Side-chain swaps in a minibinder against a YppE family protein

The target is a YppE family protein from Bacillaceae, or possibly one domain of it: MENRSILVNLNESLYEYTRQIEDKFLSVKMSGEKGDFFTQVKPFADEVKEAVDLWKKEASIWIVKNRPKNLHESQIDSAAEQMEMISVQAFYPETSRTRFINYLQSVRFVLTLLRANIDKYQT

The starting binder has this sequence: MLTPEQRERLKAILDAEQGEPTALRAYLRTMSPEGRRRAFRFLMRYAETQRAADLAHKAYSRVEREQ

Co-folded model of the target and the binder:
Amino acid sequence: MENRSILVNLNESLYEYTRQIEDKFLSVKMSGEKGDFFTQVKPFADEVKEAVDLWKKEASIWIVKNRPKNLHESQIDSAAEQMEMISVQAFYPETSRTRFINYLQSVRFVLTLLRANIDKYQT
Amino acid sequence: MLTPEQRERLKAILDAEQGEPTALRAYLRTMSPEGRRRAFRFLMRYAETQRAADLAHKAYSRVEREQ
């Protein structure tokens, strides 16, 4: 029986959520129509937060065990916060594009860096 | 982490806002950037109406543009 790491699965799931978040941001900016908070924003943000909380826990455990030289728990903590922020902000047309994209890029950087470290230790 | 006092203050201010979220912006300005992000996440989860969520977003966004 072959098993993938739970952390790899969570990391890939979060990366997919960043695509959904980016797509929502772009469509909301274009339409100018903000998302309905209780039928769209909150259910999505809650789903993302659940995934982020699990990812954060597993990533922190992985870092403590493996002691990678170029990845720190503070980066995990920052990415988790940024992910939660953009999962809500994407639904508001008034959200600053520059700040949103900076958070999105920062989250993706951490997700990519973590995956590279996992692959390095598992090859 | 927001303190229990900060959470209660944020709730009370948001619940009392009638239109332009002036009081909420004033309180957010007293916080660090990290504190404001925590306050935003808390308020968006606390909000029980579309109006409350929109006011919290409006207040946070204004203060962040000032920085």

Every structure and every change in binding described here comes from computation, not from measurement.

The first mutant has phenylalanine in place of both Met44 and Glu48 of the binder, and it is predicted to underperform the starting design by a wide margin. Met44, on the binder's third helix, lies against the target's Phe37, Val88 and Tyr92. The new ring keeps Phe37 and Val88 but trades Tyr92 for the target's Val41 and Ala45, while loop position 48 only grazes the target's Phe38 either way. The binder's Phe40 also loses the target's Gln89, and its Arg65 loses a hydrogen bond to the backbone of the target's Glu94. A rigid ring may fit this patch less well than flexible methionine, though the two swaps cannot be separated.

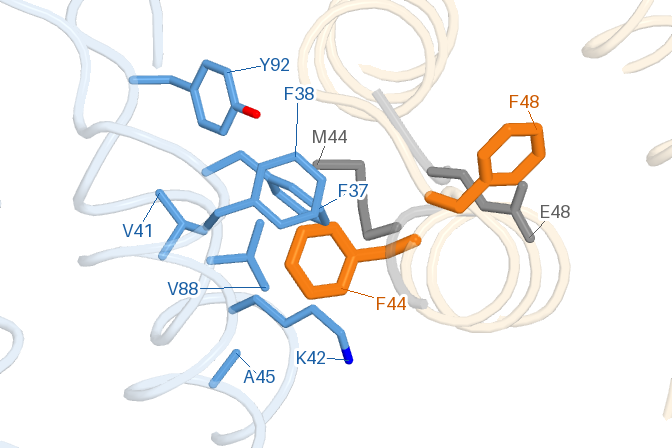
Phenylalanine at binder positions 44 and 48 near the target's Phe37, Phe38, Val88 and Tyr92, with old side chains in gray, new ones in orange and target residues in blue. The close-ups each come from a single predicted structure, whose polar contacts are dashed; the text counts only contacts that most of the models share.

With arginine in place of Met44 and leucine in place of Ala53, predicted binding is greatly weakened relative to the starting design. Both original residues touch the target's Phe37, with Ala53 approaching from the binder's fourth helix. The mutant has no reliable modelled pose, so its contacts are unknown. Burying a charge among nonpolar groups and crowding the space around a small alanine are both plausible costs.

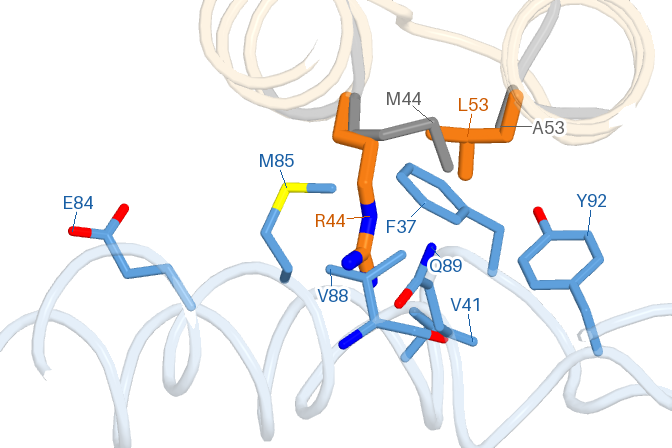
Arginine at 44 and leucine at 53, laid onto the earlier design's pose, near the target's Phe37, Val88 and Tyr92.

Given glutamate in place of Asp54 and isoleucine in place of Glu64, the binder is expected to bind the target less readily. Asp54, on the fourth helix, makes a salt bridge with the target's Lys34 and a hydrogen bond to its Tyr92. Glutamate still touches Lys34 but makes neither bond, so equal charge does not ensure equal geometry. Ile64 keeps a backbone hydrogen bond to the target's Arg99 and adds packing there. The losses at 54 are the more visible explanation, but either swap could contribute.

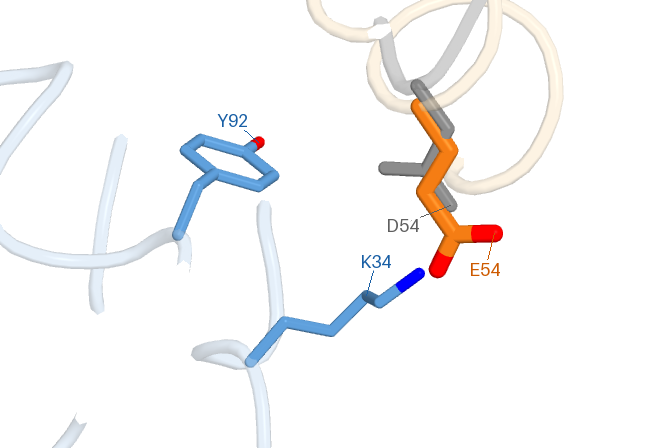
Glutamate in place of Asp54, with the target's Lys34 and Tyr92.

A mutant with isoleucine in place of Arg38 and serine in place of Ala53 is predicted to fall far short of the best design so far, still the starting one. The binder's Arg38 only brushes the target's Glu81, and Ala53 rests on the target's Phe37. No dependable pose emerges. The swaps remove a positive charge near an acid and put a hydroxyl beside an aromatic ring, and either might matter.

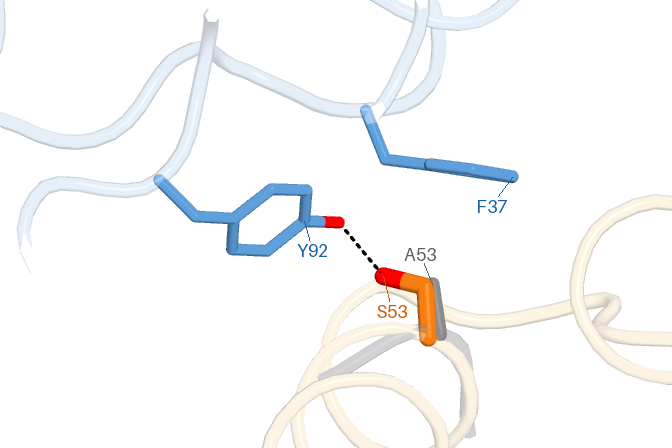
Serine in place of Ala53, with the target's Phe37 and Tyr92.

For lysine in place of Arg41, on the third helix, the prediction is weakened binding. Lysine keeps arginine's packing against the target's Glu81, Glu84 and Met85, as well as the salt bridge to Glu84. Farther off, the binder's Arg65 loses its hydrogen bond to the target's Glu94. The local contacts do not explain the decline.

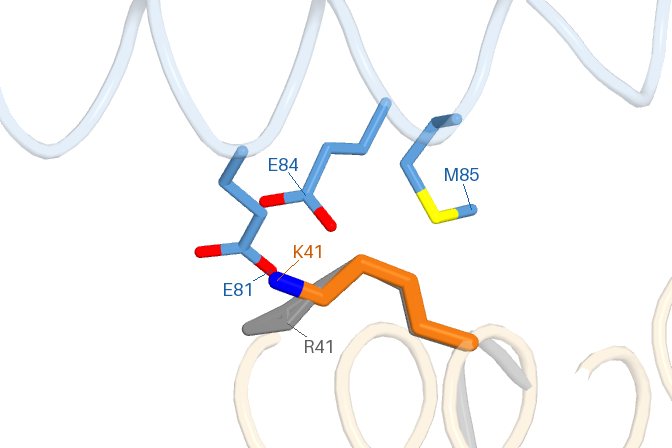
Lysine in place of Arg41, with the target's Glu81, Glu84 and Met85.

With arginine in place of Glu34, the binder is expected to bind about as readily as before, and the swap is not kept. This third-helix position skims the target's Glu81, and arginine also skims its Asp77. Reversing a charge probably matters little so far out on the rim. The binder's Arg65 again loses its hydrogen bond, which suggests that bond is not essential.

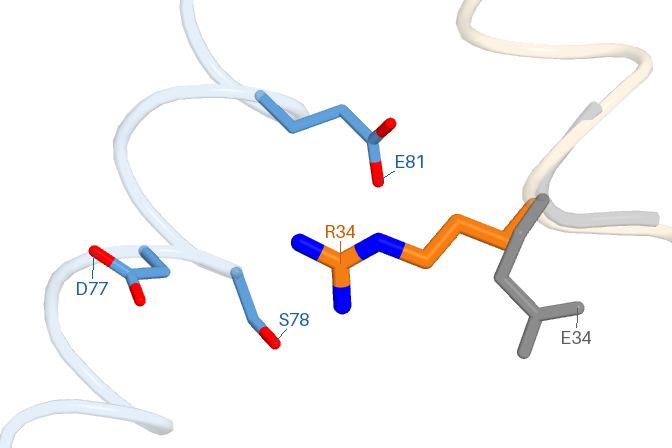
Arginine in place of Glu34, with the target's Asp77, Ser78 and Glu81.

Tyrosine in place of Arg41, together with glutamine in place of Arg45, gives a mutant predicted to underperform the best design so far severely. The binder's Arg41 pairs with the target's Glu84, and its Arg45 lies along the target's Lys49. The mutant cannot be placed with confidence. A bulky ring at 41 may fit poorly, but this pair of swaps cannot establish that.

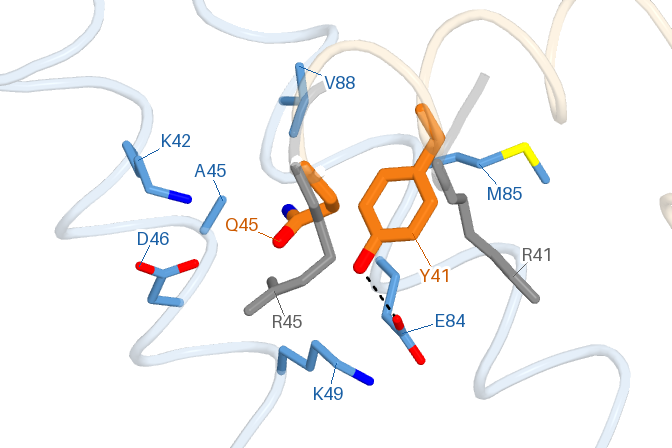
Tyrosine at 41 and glutamine at 45, near the target's Lys49, Glu84 and Met85.

Putting arginine in place of Ala47 sharply weakens predicted binding. The alanine sits in the loop between the binder's third and fourth helices and hardly meets the target's Phe38. With no trustworthy pose for the mutant, contacts offer no explanation. A long, charged side chain may crowd the target or disturb the loop.

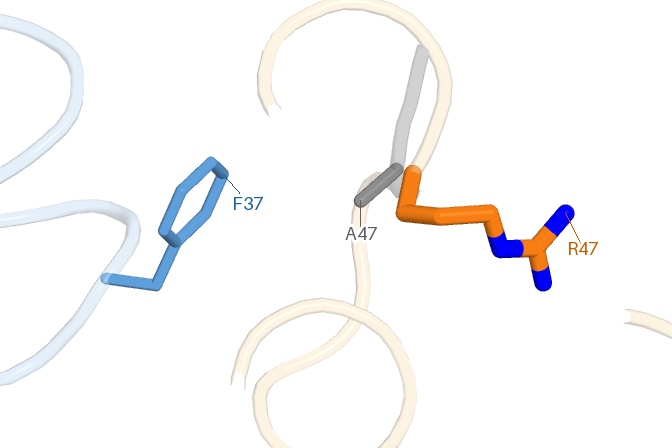
Arginine in place of Ala47, with the target's Phe37.

With lysine in place of both Arg41 and Glu64, the binder is expected to bind far less readily. The original residues engage the target's Glu84 and Arg99, respectively, and the mutant yields no convincing pose. Lysine at 41 alone brings a smaller decline, so the swap at 64 seems to add to the harm, perhaps by bringing a positive charge close to Arg99.

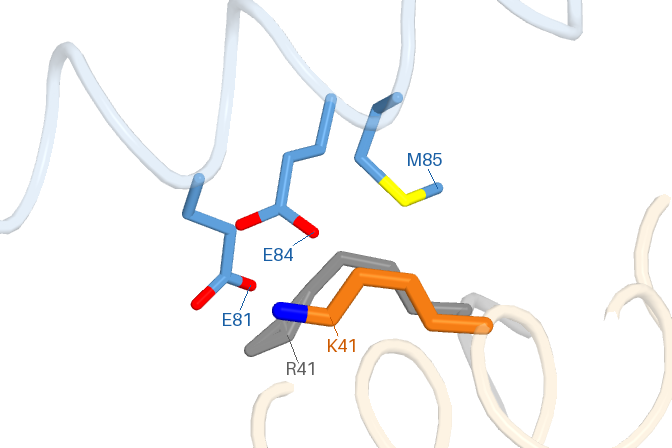
Lysine in place of Arg41, with the target's Glu81, Glu84 and Met85.

A mutant with leucine in place of Arg41 is predicted to outperform the starting design, and it becomes the best design so far. Leucine gives up the salt bridge to the target's Glu84 and the contact with Glu81, but still packs against Glu84 and Met85. Nearby, the binder's Arg38 gains a salt bridge to Glu81 and its Arg37 reaches the target's Tyr103, while its Arg65 loses the bond to Glu94. Since lysine keeps the Glu84 bridge and fares worse, compact nonpolar packing appears to be worth more here than a positive charge.

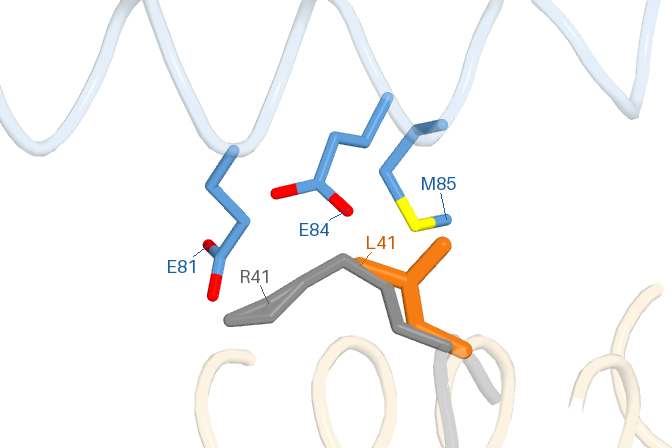
Leucine in place of Arg41, with the target's Glu81, Glu84 and Met85.

On this leucine background, aspartate in place of Arg45 and isoleucine in place of Ala53 leave predicted binding much weakened. Arg45 now bridges to the target's Asp46 and Glu84, although it also lies near the positive Lys49, and Ala53 still meets the target's Phe37. The mutant's pose is too uncertain to read. Aspartate could be repelled by those acids, and isoleucine could be too large beside the ring. Every mutant that alters Ala53 has fared badly, but always with a second swap present.

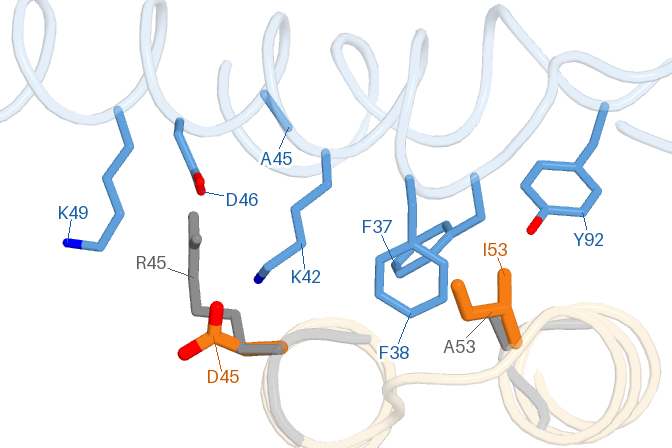
Aspartate at 45 and isoleucine at 53, laid onto the earlier design's pose, near the target's Phe37, Asp46 and Lys49.

With phenylalanine in place of Asp54, the binder is expected to bind less readily than the best design so far. The ring touches the target's Lys34 but supplies neither the salt bridge to it nor the hydrogen bond to Tyr92. The binder picks up contacts with the target's Asp36, Phe37 and Glu94, while losing Tyr103 and a salt bridge between its own Glu64 and the target's Arg99. The gains apparently do not cover the losses.

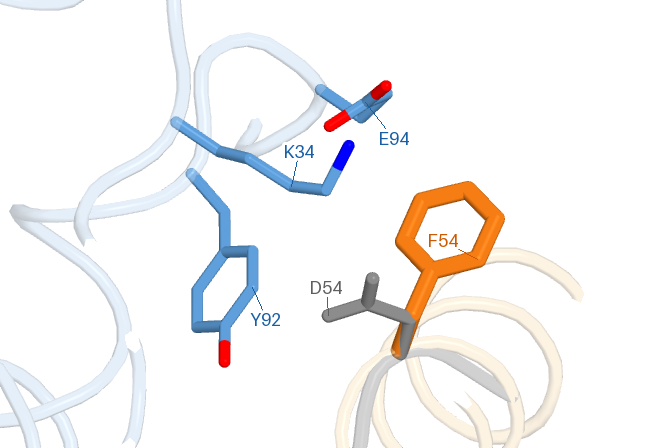
Phenylalanine in place of Asp54, with the target's Lys34, Tyr92 and Glu94.

The mutant with leucine in place of Asp54 is predicted to underperform the best design so far. Leucine packs on the target's Lys34 and Tyr92, and the binder's Ala47 and Gln50 gain contact with the target's Phe37 and Asp36, respectively. Yet leucine, like glutamate and phenylalanine, makes neither of aspartate's polar bonds. This position seems to need a well-placed charge more than extra surface.

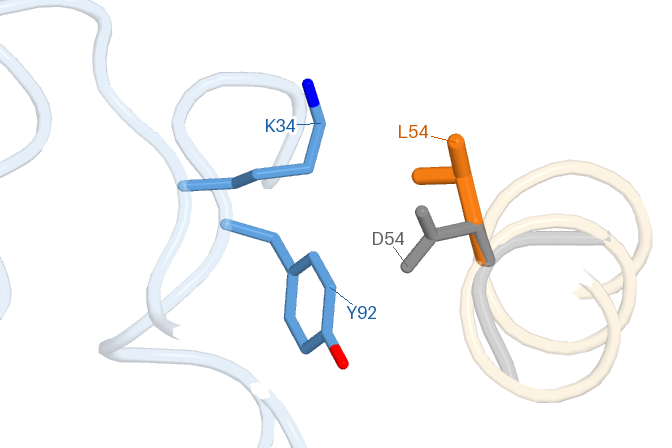
Leucine in place of Asp54, with the target's Lys34 and Tyr92.

For phenylalanine in place of His57, predicted binding is improved, and the swap joins Leu41 in the best design so far. Histidine, on the fourth helix, lies against the target's Tyr92 and hydrogen-bonds to its Thr95. Phenylalanine drops that bond, keeps Tyr92 and adds the target's Gln89, while the binder's Arg37 loses Tyr103. A less polar ring probably suits the tyrosine surface and costs less to take out of water.

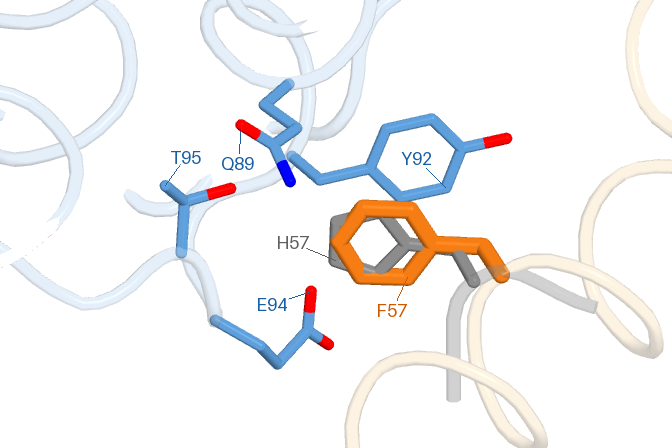
Phenylalanine in place of His57, with the target's Gln89, Tyr92 and Thr95.

Given glutamine in place of Arg45, the binder is expected to bind much as before, so arginine stays. Arginine has a salt bridge to the target's Glu84 but also sits against the like-charged Lys49. Glutamine exchanges both for a hydrogen bond to the target's Asp46, and the binder's Met44 loses Tyr92. The lost attraction and relieved repulsion may roughly cancel. This casts suspicion on tyrosine at 41 in the earlier double mutant, although the background differs.

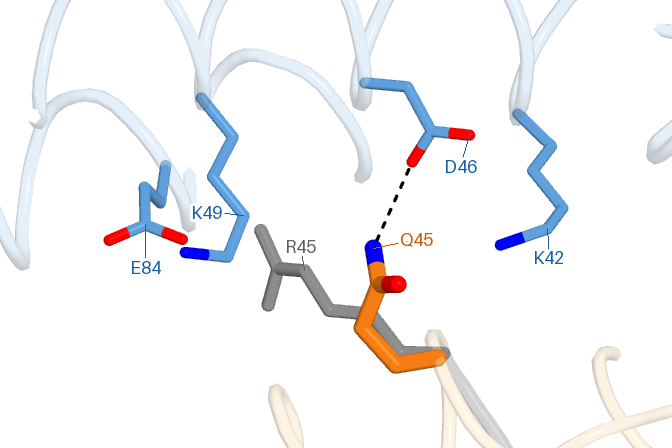
Glutamine in place of Arg45, with the target's Asp46, Lys49 and Glu84.

A mutant with glutamate in place of Gln50 and asparagine in place of Ser61, both on the fourth helix, is predicted to outperform the best design so far, and both swaps are carried forward. Glu50 keeps glutamine's packing and hydrogen bond to the backbone of the target's Phe37, and adds a salt bridge to Lys34 despite the nearby negative Asp36. Ser61 has no steady partner, whereas Asn61 hydrogen-bonds to the backbone of the target's Glu94. The binder's Arg65 regains its bond there too, Phe57 shifts from Gln89 to Glu94, and Asp54 loses its bond to Tyr92. Either swap, or both, could account for the gain.

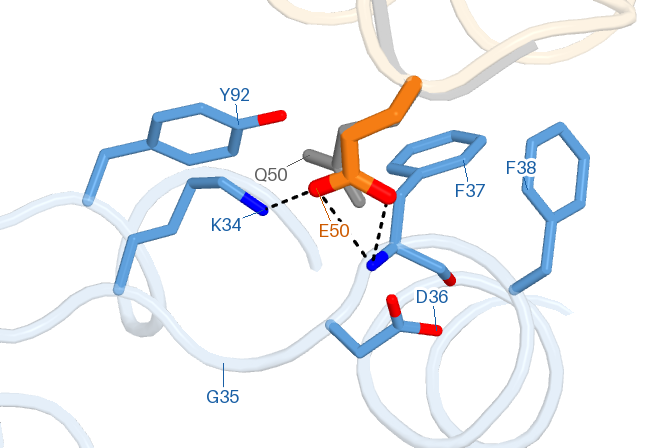
Glutamate in place of Gln50, with the target's Lys34, Asp36 and Phe37.

With glutamate in place of Arg37, predicted binding is essentially unchanged, and the swap is left behind. This third-helix arginine packs on the target's Glu81 and Met85 and forms a salt bridge with Glu81. Glutamate keeps Met85 and faces Glu81 with a like charge, but it also packs against and hydrogen-bonds to the target's Tyr103. The new partner may offset the unfavorable charge.

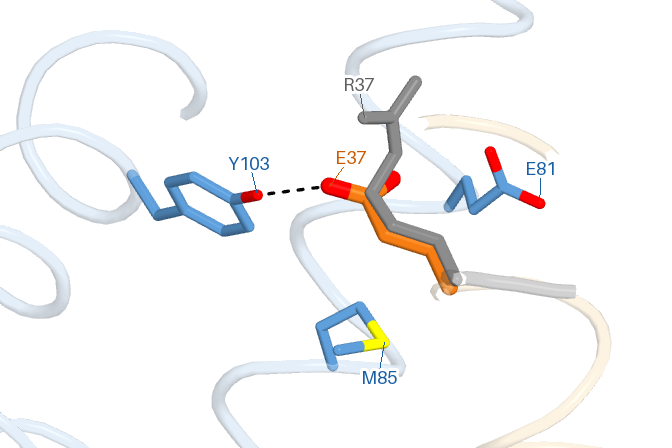
Glutamate in place of Arg37, with the target's Glu81, Met85 and Tyr103.

With asparagine in place of Arg65, the binder is expected to bind about as readily as the best design so far, which therefore stands. Arginine, near the end of the fourth helix, bonds to the backbone of the target's Glu94, whereas asparagine only grazes its Ser96 and Arg99. The binder's Arg45 also comes near the target's positive Lys42. Again, the Arg65 bond looks dispensable.

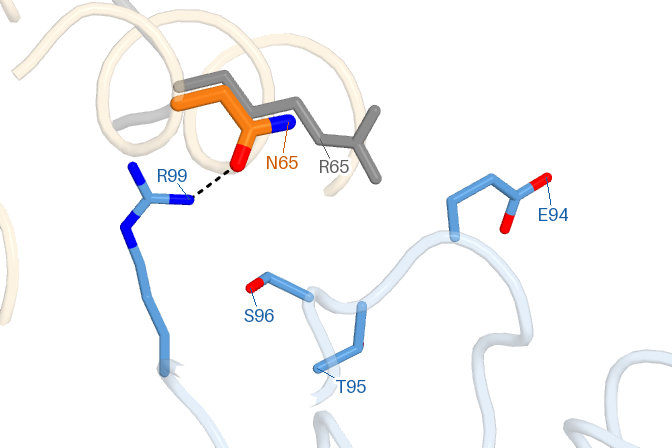
Asparagine in place of Arg65, with the target's Glu94, Ser96 and Arg99.

The best design overall carries Leu41, Glu50, Phe57 and Asn61, has a confidently modelled interface, and is predicted to bind far better than the start: MLTPEQRERLKAILDAEQGEPTALRAYLRTMSPEGRRRAFLFLMRYAETERAADLAFKAYNRVEREQ

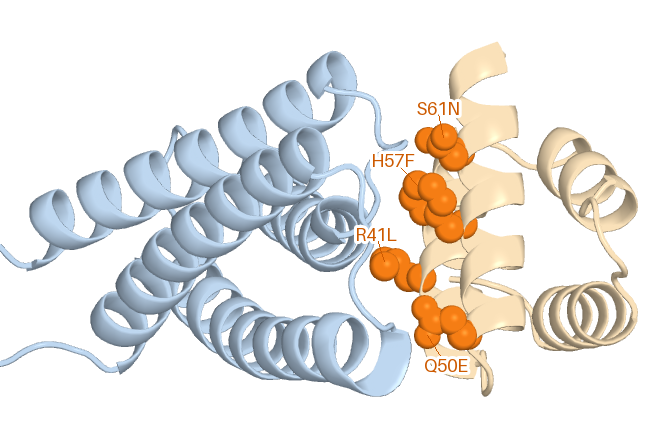
The whole final complex, with the target in pale blue, the binder in pale orange and side chains that differ from the start as orange spheres.

The predictions favor a binder that covers the target's Phe37, Met85, Val88 and Tyr92 with well-fitted nonpolar side chains. Leucine at binder position 41 and phenylalanine at 57 have the clearest support, since each helps as a single swap. Phe40 and Tyr60 add packing but were never varied. Met44 and the small Ala53 look worth keeping, though that evidence comes only from double mutants.

Around this core, the predictions favor aspartate at binder position 54 to pair with the target's Lys34. They also favor glutamate at 50 together with asparagine at 61, which reach Lys34 and the backbone of Glu94, respectively. Binder positions 34, 37, 45 and 65 each tolerate the polar replacement tried alone. They argue against lysine and probably tyrosine at 41, arginine at 47, nonpolar residues at 54 and, more tentatively, a positive charge at 64 facing the target's Arg99.